Client: How does a small protein grip a site where hydrophobic side chains lie among charges and exposed backbone? My target is a DUF4136 domain-containing protein from an Acidobacteriota bacterium.

Target sequence: MTKRLRAAVLCAGLAMSLGCGYLYLCAAQQFKQVPPAPVPPLILAAKKVFIANGGGDESLFDMPQYSGGPDRLYNEFYAAMKSWGRYELVSTPGEADLVFEIRLIMLQPMESEPLTVQNPRYDSQFHLAIRDLKTHQTLWGLTEHAQTAVLQGNRDKNFEQALAAILSELRKIAGPAQSMAKNGTIAPD

Starting minibinder: MSPEEALRSLGFEVYPAPPDPPQPWDDARYYVYPPPSSGYPGVVRPRSREELEALLERVLRRARRR

Computed backbone of the complex, before any changes:
Amino acid sequence: MTKRLRAAVLCAGLAMSLGCGYLYLCAAQQFKQVPPAPVPPLILAAKKVFIANGGGDESLFDMPQYSGGPDRLYNEFYAAMKSWGRYELVSTPGEADLVFEIRLIMLQPMESEPLTVQNPRYDSQFHLAIRDLKTHQTLWGLTEHAQTAVLQGNRDKNFEQALAAILSELRKIAGPAQSMAKNGTIAPD
Amino acid sequence: MSPEEALRSLGFEVYPAPPDPPQPWDDARYYVYPPPSSGYPGVVRPRSREELEALLERVLRRARRR
């Protein structure tokens, strides 16, 4: 009785400690999760993608906010998609299953800023639209904000962080590149 | 001949935007994908039939200059 009671208390204490830590981790994980939208099956099953250059807004301003010119986002996104290899990138939209349009939008805040402010704060947004090529229905949309910064070197770093964030989200919805090759169907996760 | 067919004969791909509400930053009525030789670096997004026709006119003028 006494040995079993002491063992039961120690086991219950260890189980309570492990269970509380496990429940905390599960709760923390659930607290961080946004309810997921279902991923459209075509994103999972598609093989060929056309990457469309949606352009950049930098031509509206006297001073570029980022190095690399107005096509930087398109060029870097294309290179990252090629390196990732999840989809075959085609040069003709008609050959593709999906269109991935990447676009830089730079919004000035609705509150008026003085025209004399140098380096005004823009809300720089990277928009990725994934469309069914045939219908042009938008299947998925991703938006990431590039943080503002006073120094161009820091704006360029924040640009890369926003691009990395879009690519990270895209990898989550598309799954691993090699999954499609194993069985010729929608791969398991 | 429709502007869509004329643009397609020049190597452009033209798609109507679906009727679903656009994103706030996506008010296109058409999506137009230029061929590489056209001088247009990326997708063109006419917001109306008049803008699509204006695009065709500009494309035809560029072709005549070349």

Consultant: It has to cover the greasy parts while giving partners to the polar groups it buries. The structures and binding effects here are plausible, but all are computed rather than measured. Each trial makes swaps in the baseline, the best binder so far.

Client: What does Y31F do?

Consultant: It is expected to help, and becomes the baseline. Like the tyrosine, Phe31 rests against target Arg131 and His136, so the hydroxyl seems dispensable. Binder Arg45 also gains contact with target Arg103 and a hydrogen bond to the target's Gly54 backbone.

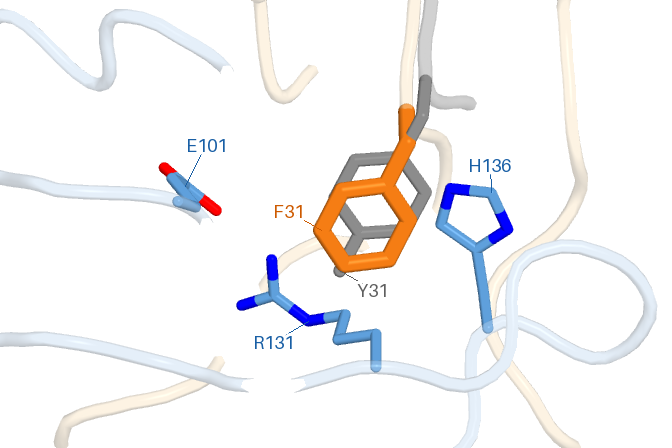
Y31F, with the old side chain gray, the new one orange, and target Glu101, Arg131 and His136 blue. Dashes in these pictures mark polar contacts in a single prediction; the discussion ignores those that don't recur across predictions.

Client: What about P16Y and P19Q, with F31Y restoring the tyrosine?

Consultant: Predicted binding is stronger, and this set is carried forward. Unlike proline, Gln19 has an amide side chain, which hydrogen-bonds to target Thr138 and the backbones of His136 and Thr138. Binder Ala17 now meets target His136, and the binder backbone at Pro18 and Asp20 bonds to target Gln137, though binder Tyr15 and Pro18 lose some packing. Tyr16 makes no lasting contact, and Tyr31 keeps the ring's partners. Gln19 is a plausible cause, but it is not isolated.

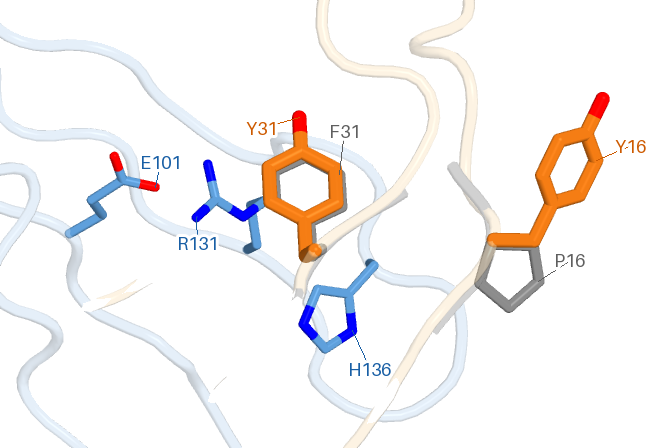
F31Y and P16Y, with target Glu101, Arg131 and His136.

Client: How does P18D fare?

Consultant: It is predicted to impair binding severely. Asp18 trades proline's backbone bond to target Gln137 for one to Thr135, while binder Ala17 and Gln19 lose their hold on target His136. Proline's rigidity may keep this binder loop aligned.

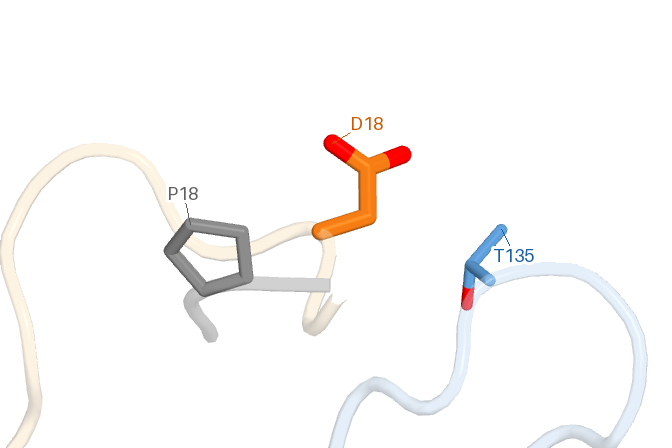
P18D near target Thr135, with the old binder laid onto the new pose.

Client: And V44I?

Consultant: The swap is predicted to be neutral, so the baseline stays. Neither side chain has a steady partner on the target, which probably leaves the extra carbon little to do.

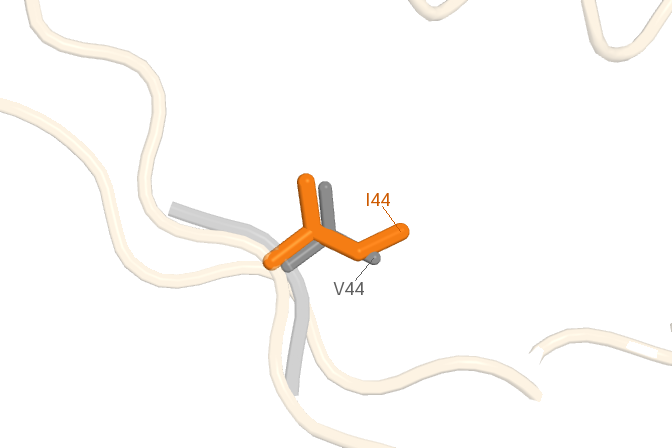
V44I, with no target residue close enough to draw.

Client: What happens with P18T, V43S and R45N together?

Consultant: That design is far less likely to bind, by the model. Val43 lies against target Ala52 and Glu101 and pairs backbones with Asn53, whereas Ser43 only grazes the area. Asn45 reduces the salt bridge with target Glu101 to a hydrogen bond, and Thr18 bonds to target Thr135 instead of Gln137. The binder shifts, and no single swap can be blamed.

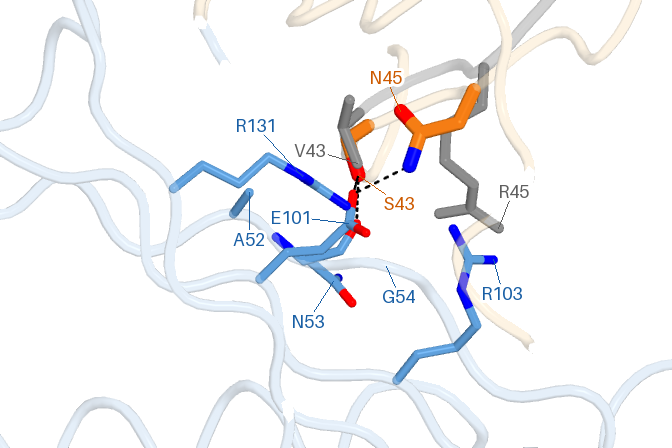
V43S and R45N among target Ala52, Asn53, Gly54, Glu101, Arg103 and Arg131.

Client: Does R66Q matter?

Consultant: Predicted binding is essentially unchanged, and the swap is not kept. The binder's terminal residue makes no stable contact with the target, charged or not.

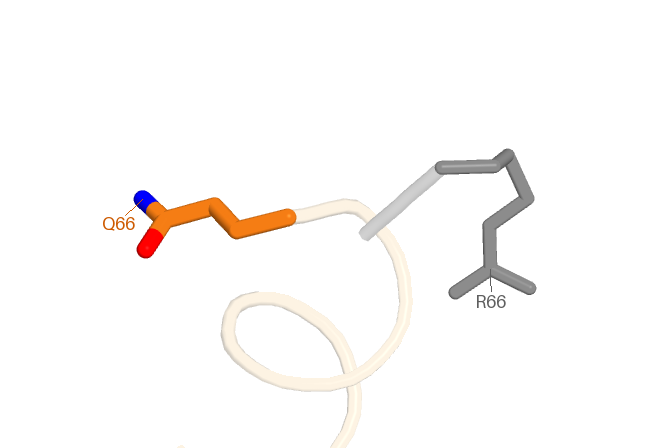
R66Q, with the old binder laid onto the new pose and no target residue near enough to draw.

Client: What comes of Q23P?

Consultant: It is expected to hurt. Gln23 leans on target Thr138, and proline gives that up. Binder Asp20 also loses its bond to target Gln137, and binder Trp25 leaves target Leu107, suggesting that proline distorts the surrounding loop.

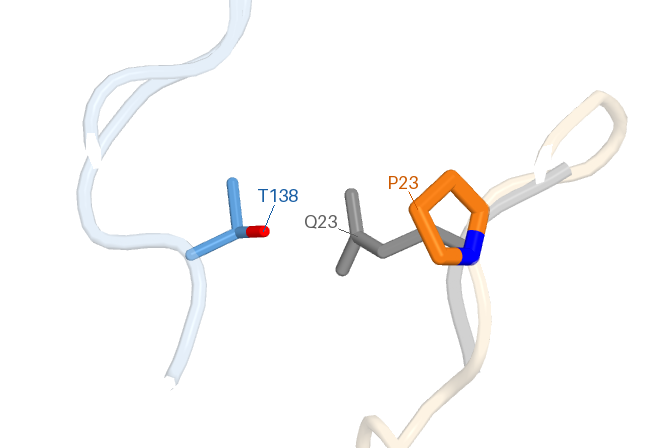
Q23P beside target Thr138.

Client: Suppose A17R, Q19S and V43Q are combined?

Consultant: Predicted binding is much weaker, with no reliable placement of the binder. Arginine may crowd target His136, serine may be too short for glutamine's hydrogen bonds, and Gln43 brings a polar group toward target Ala52. These are inferences from the baseline's contacts.

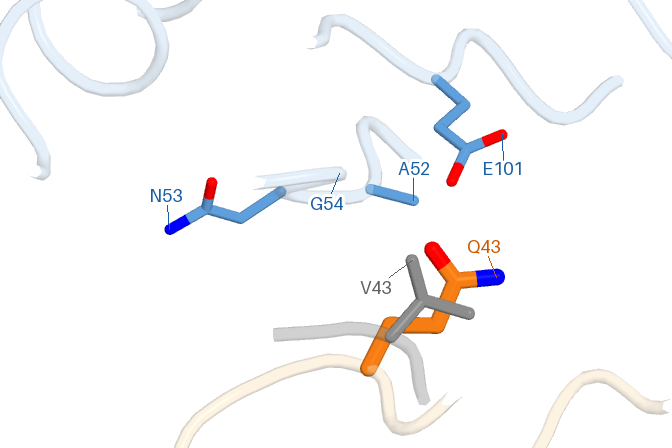
V43Q with target Ala52, Asn53, Gly54 and Glu101.

Client: What is the effect of E13W?

Consultant: It is predicted to be deleterious. Glu13 sits against target Pro93 and hydrogen-bonds to the backbone of Gly94. Tryptophan covers target Thr92 and Pro93 but lacks that bond, and binder Trp25 loses target Leu107. The added surface apparently cannot compensate.

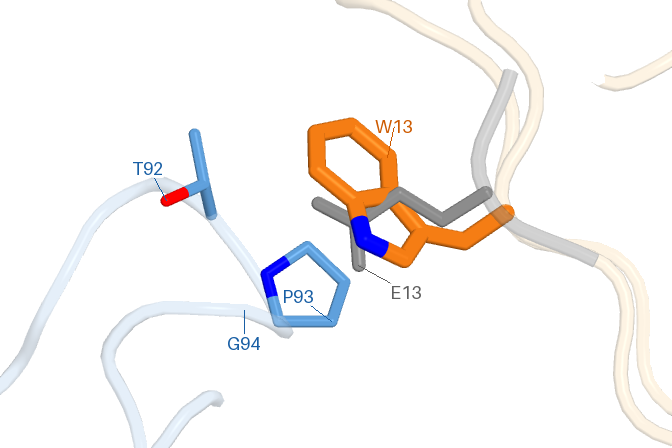
E13W beside target Thr92, Pro93 and Gly94.

Client: And R45K?

Consultant: The model finds it about as likely to bind, so arginine stays. Lysine preserves the salt bridge to target Glu101, while lying near the like charges of target Arg103 and Arg131. Either positive side chain seems to serve.

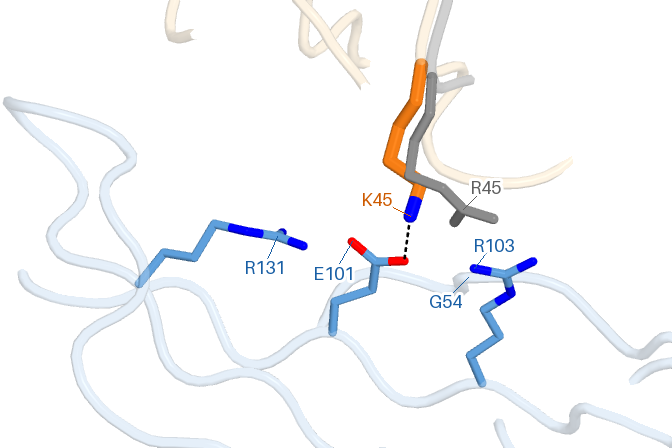
R45K with target Gly54, Glu101, Arg103 and Arg131.

Client: How about E13D, Q19R and D20E?

Consultant: Together they are expected to hurt badly. The shorter Asp13 scarcely reaches target Pro93 and Gly94. Arg19 still bonds to target Thr138, but drops the bonds to the target backbone and brings positive charge near Arg131. Glu20 loses target Gln137. New contacts from binder Pro41 to target Asn53 and Tyr74 evidently fall short of offsetting all this.

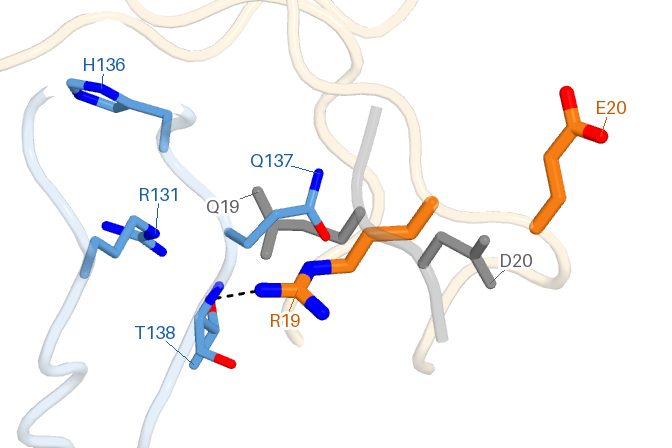
Q19R and D20E near target Arg131, His136, Gln137 and Thr138.

Client: What does A17L give?

Consultant: Weaker predicted binding. Alanine touches just His136 on the target, while leucine also reaches Arg131 and Gln137. Other contacts form too, but binder Tyr15 and Gln19 lose target His136, and binder Pro18 loses target Gln137. The bulk probably displaces neighbours that fit better as they are.

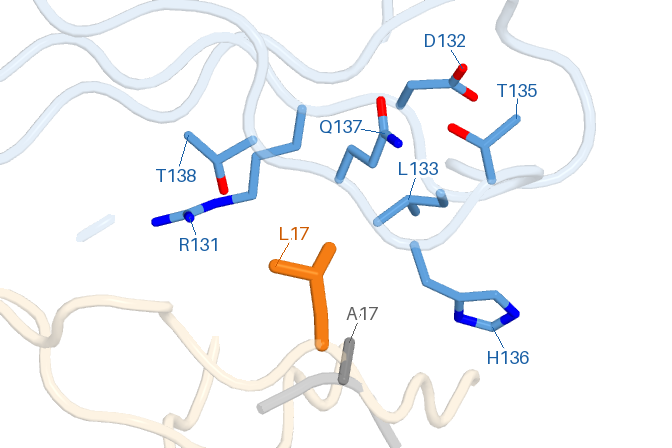
A17L among target Arg131, Leu133, His136, Gln137 and their neighbours.

Client: What of E13R, D20S and Q23K?

Consultant: This trial is predicted to be strongly deleterious. Ser20 and Lys23 retain the old contacts with target Gln137 and Thr138. Arg13 stays on target Pro93 without bonding to Gly94, and binder Trp25 comes away from target Arg103, Ile105 and Leu107. Those losses may explain the drop, though the swaps' shares are unknown.

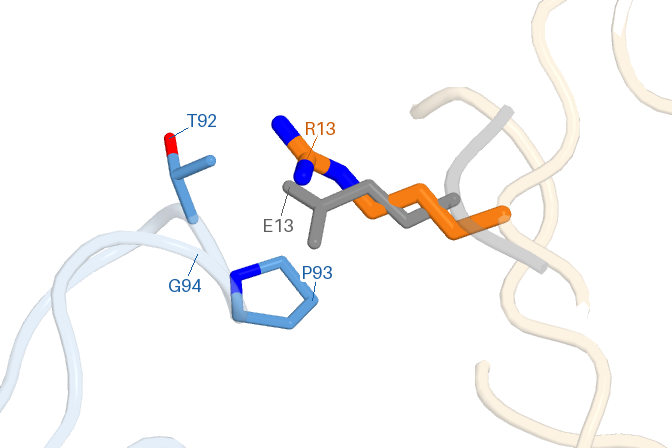
E13R beside target Thr92, Pro93 and Gly94.

Client: How does Y31Q turn out?

Consultant: It is predicted to impair binding greatly, and no trustworthy complex emerges. Both tyrosine and phenylalanine lay a ring against target Arg131 and His136, so that flat surface is probably what flexible, polar glutamine lacks.

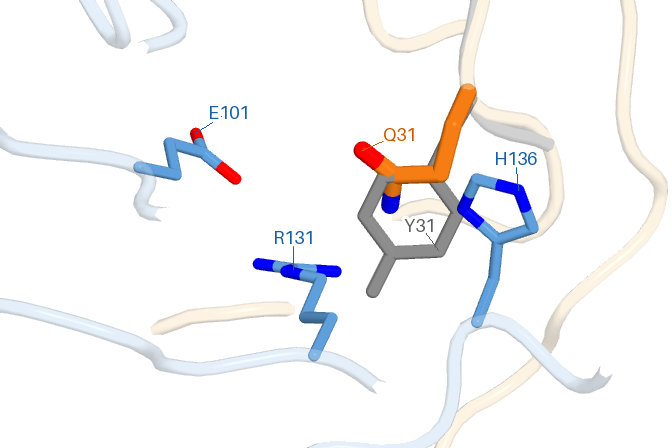
Y31Q with target Glu101, Arg131 and His136.

Client: And Y15W, Q19E and Y33H?

Consultant: Binding is far less likely, by the model, and the binder's position is uncertain. All three original residues touch target His136. Enlarging one ring, shrinking another and removing glutamine's hydrogen-bond donor could each disturb that cluster.

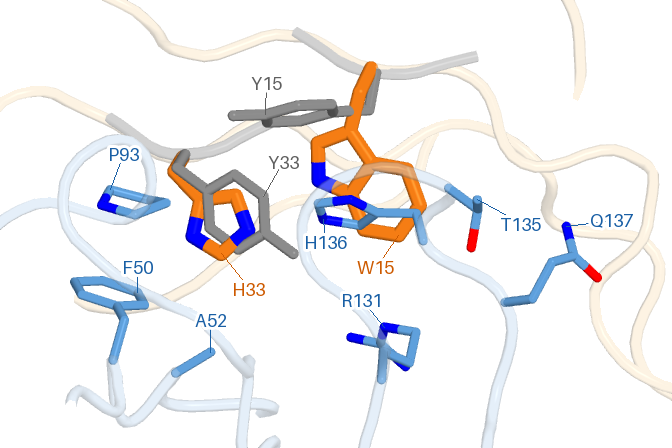
Y33H and Y15W laid onto the earlier design's pose, near target Phe50, Pro93, Arg131 and His136.

Client: What about Y33S alone?

Consultant: Predicted binding is far weaker, with no dependable arrangement of the two chains. Tyr33 nestles against target Phe50, Pro93, Val99 and His136, and hydrogen-bonds to that histidine. Serine has a hydroxyl too, but presumably lacks the reach and the hydrophobic surface.

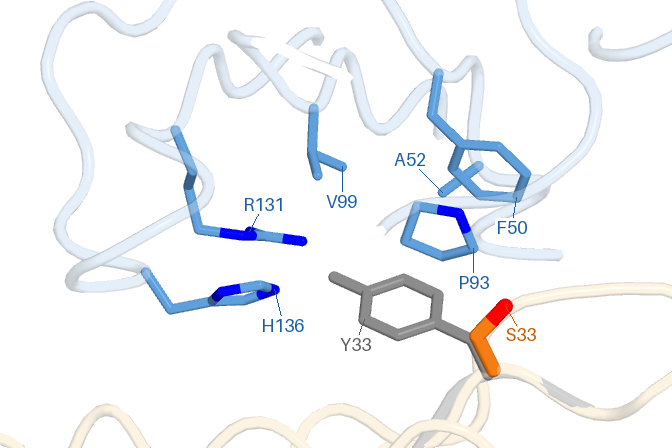
Y33S laid onto the earlier design's pose, near target Phe50, Pro93, Val99 and His136.

Client: What does E13K do?

Consultant: It is expected to hurt. Lysine keeps contact with target Pro93 but loses the Gly94 bond, and binder Trp25 again leaves target Leu107. Like tryptophan, lysine has no side-chain acceptor for a backbone NH, which may be their shared problem.

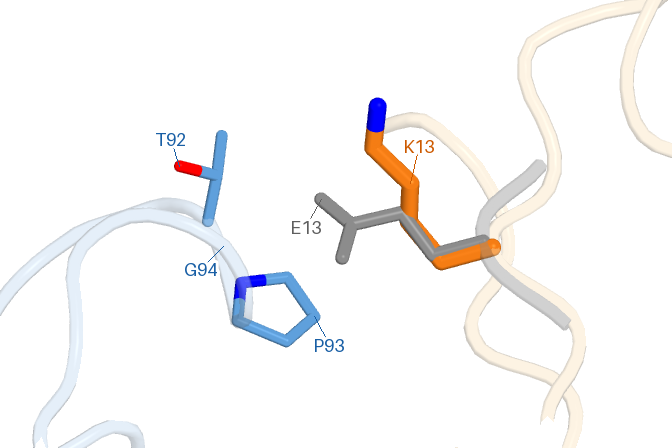
E13K beside target Thr92, Pro93 and Gly94.

Client: And E13H, Y15N and A17K?

Consultant: They are predicted to impair binding sharply. The original residues engage target Pro93, Gly94 and His136, but the variant cannot be placed with confidence, so its contacts cannot explain the result.

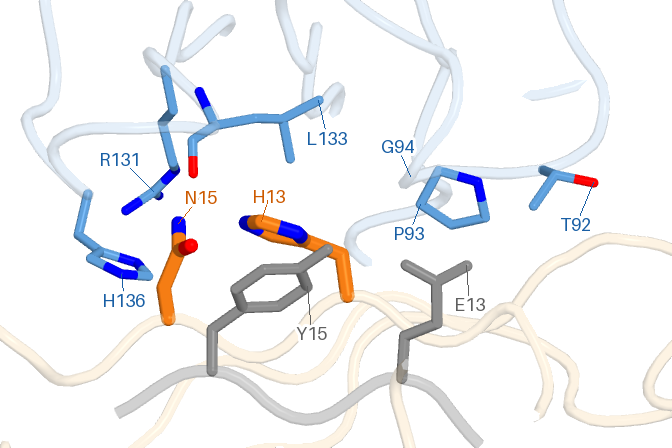
E13H and Y15N with target Thr92, Pro93, Gly94, Arg131, Leu133 and His136.

Client: Which design comes out best overall?

Consultant: The one from the second trial, with stronger predicted binding than the start. Since position 31 returns to tyrosine, its net swaps are P16Y and P19Q.

Final sequence: MSPEEALRSLGFEVYYAPQDPPQPWDDARYYVYPPPSSGYPGVVRPRSREELEALLERVLRRARRR

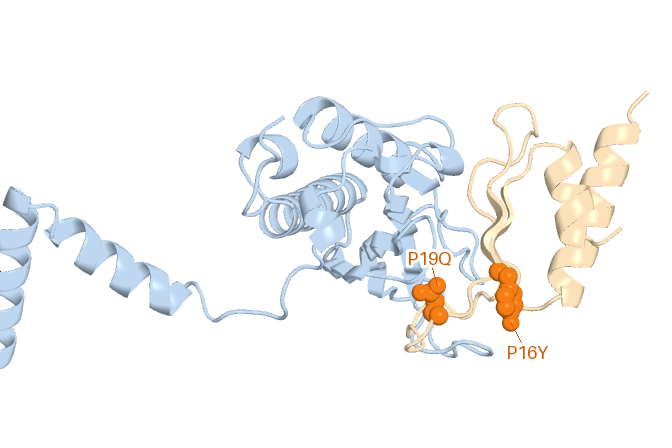
The final complex, with the target pale blue, the binder pale orange and side chains that differ from the start as orange spheres.

Client: So what does this target want from a binder?

Consultant: The predictions favor an aromatic centre: binder Tyr33 on the target's Phe50, Pro93 and Val99, and tyrosine or phenylalanine at binder position 31 against target Arg131 and His136. Binder Tyr15 and Val43 add packing, though neither is varied alone, and binder Trp25 covers target Ile105 and Leu107.

Around that centre, they favor well-placed polar groups: Glu13 for the target's Gly94 backbone, Gln19 for target His136 and Thr138, and arginine or lysine at 45 for target Glu101. The binder loop does best with a small Ala17, a rigid Pro18 and Gln23, while positions 44 and 66 tolerate the swaps tried. They argue against removing the rings at 31 or 33, adding bulk at 17, putting proline at 23, or trading a hydrogen bond to the target's backbone for extra surface.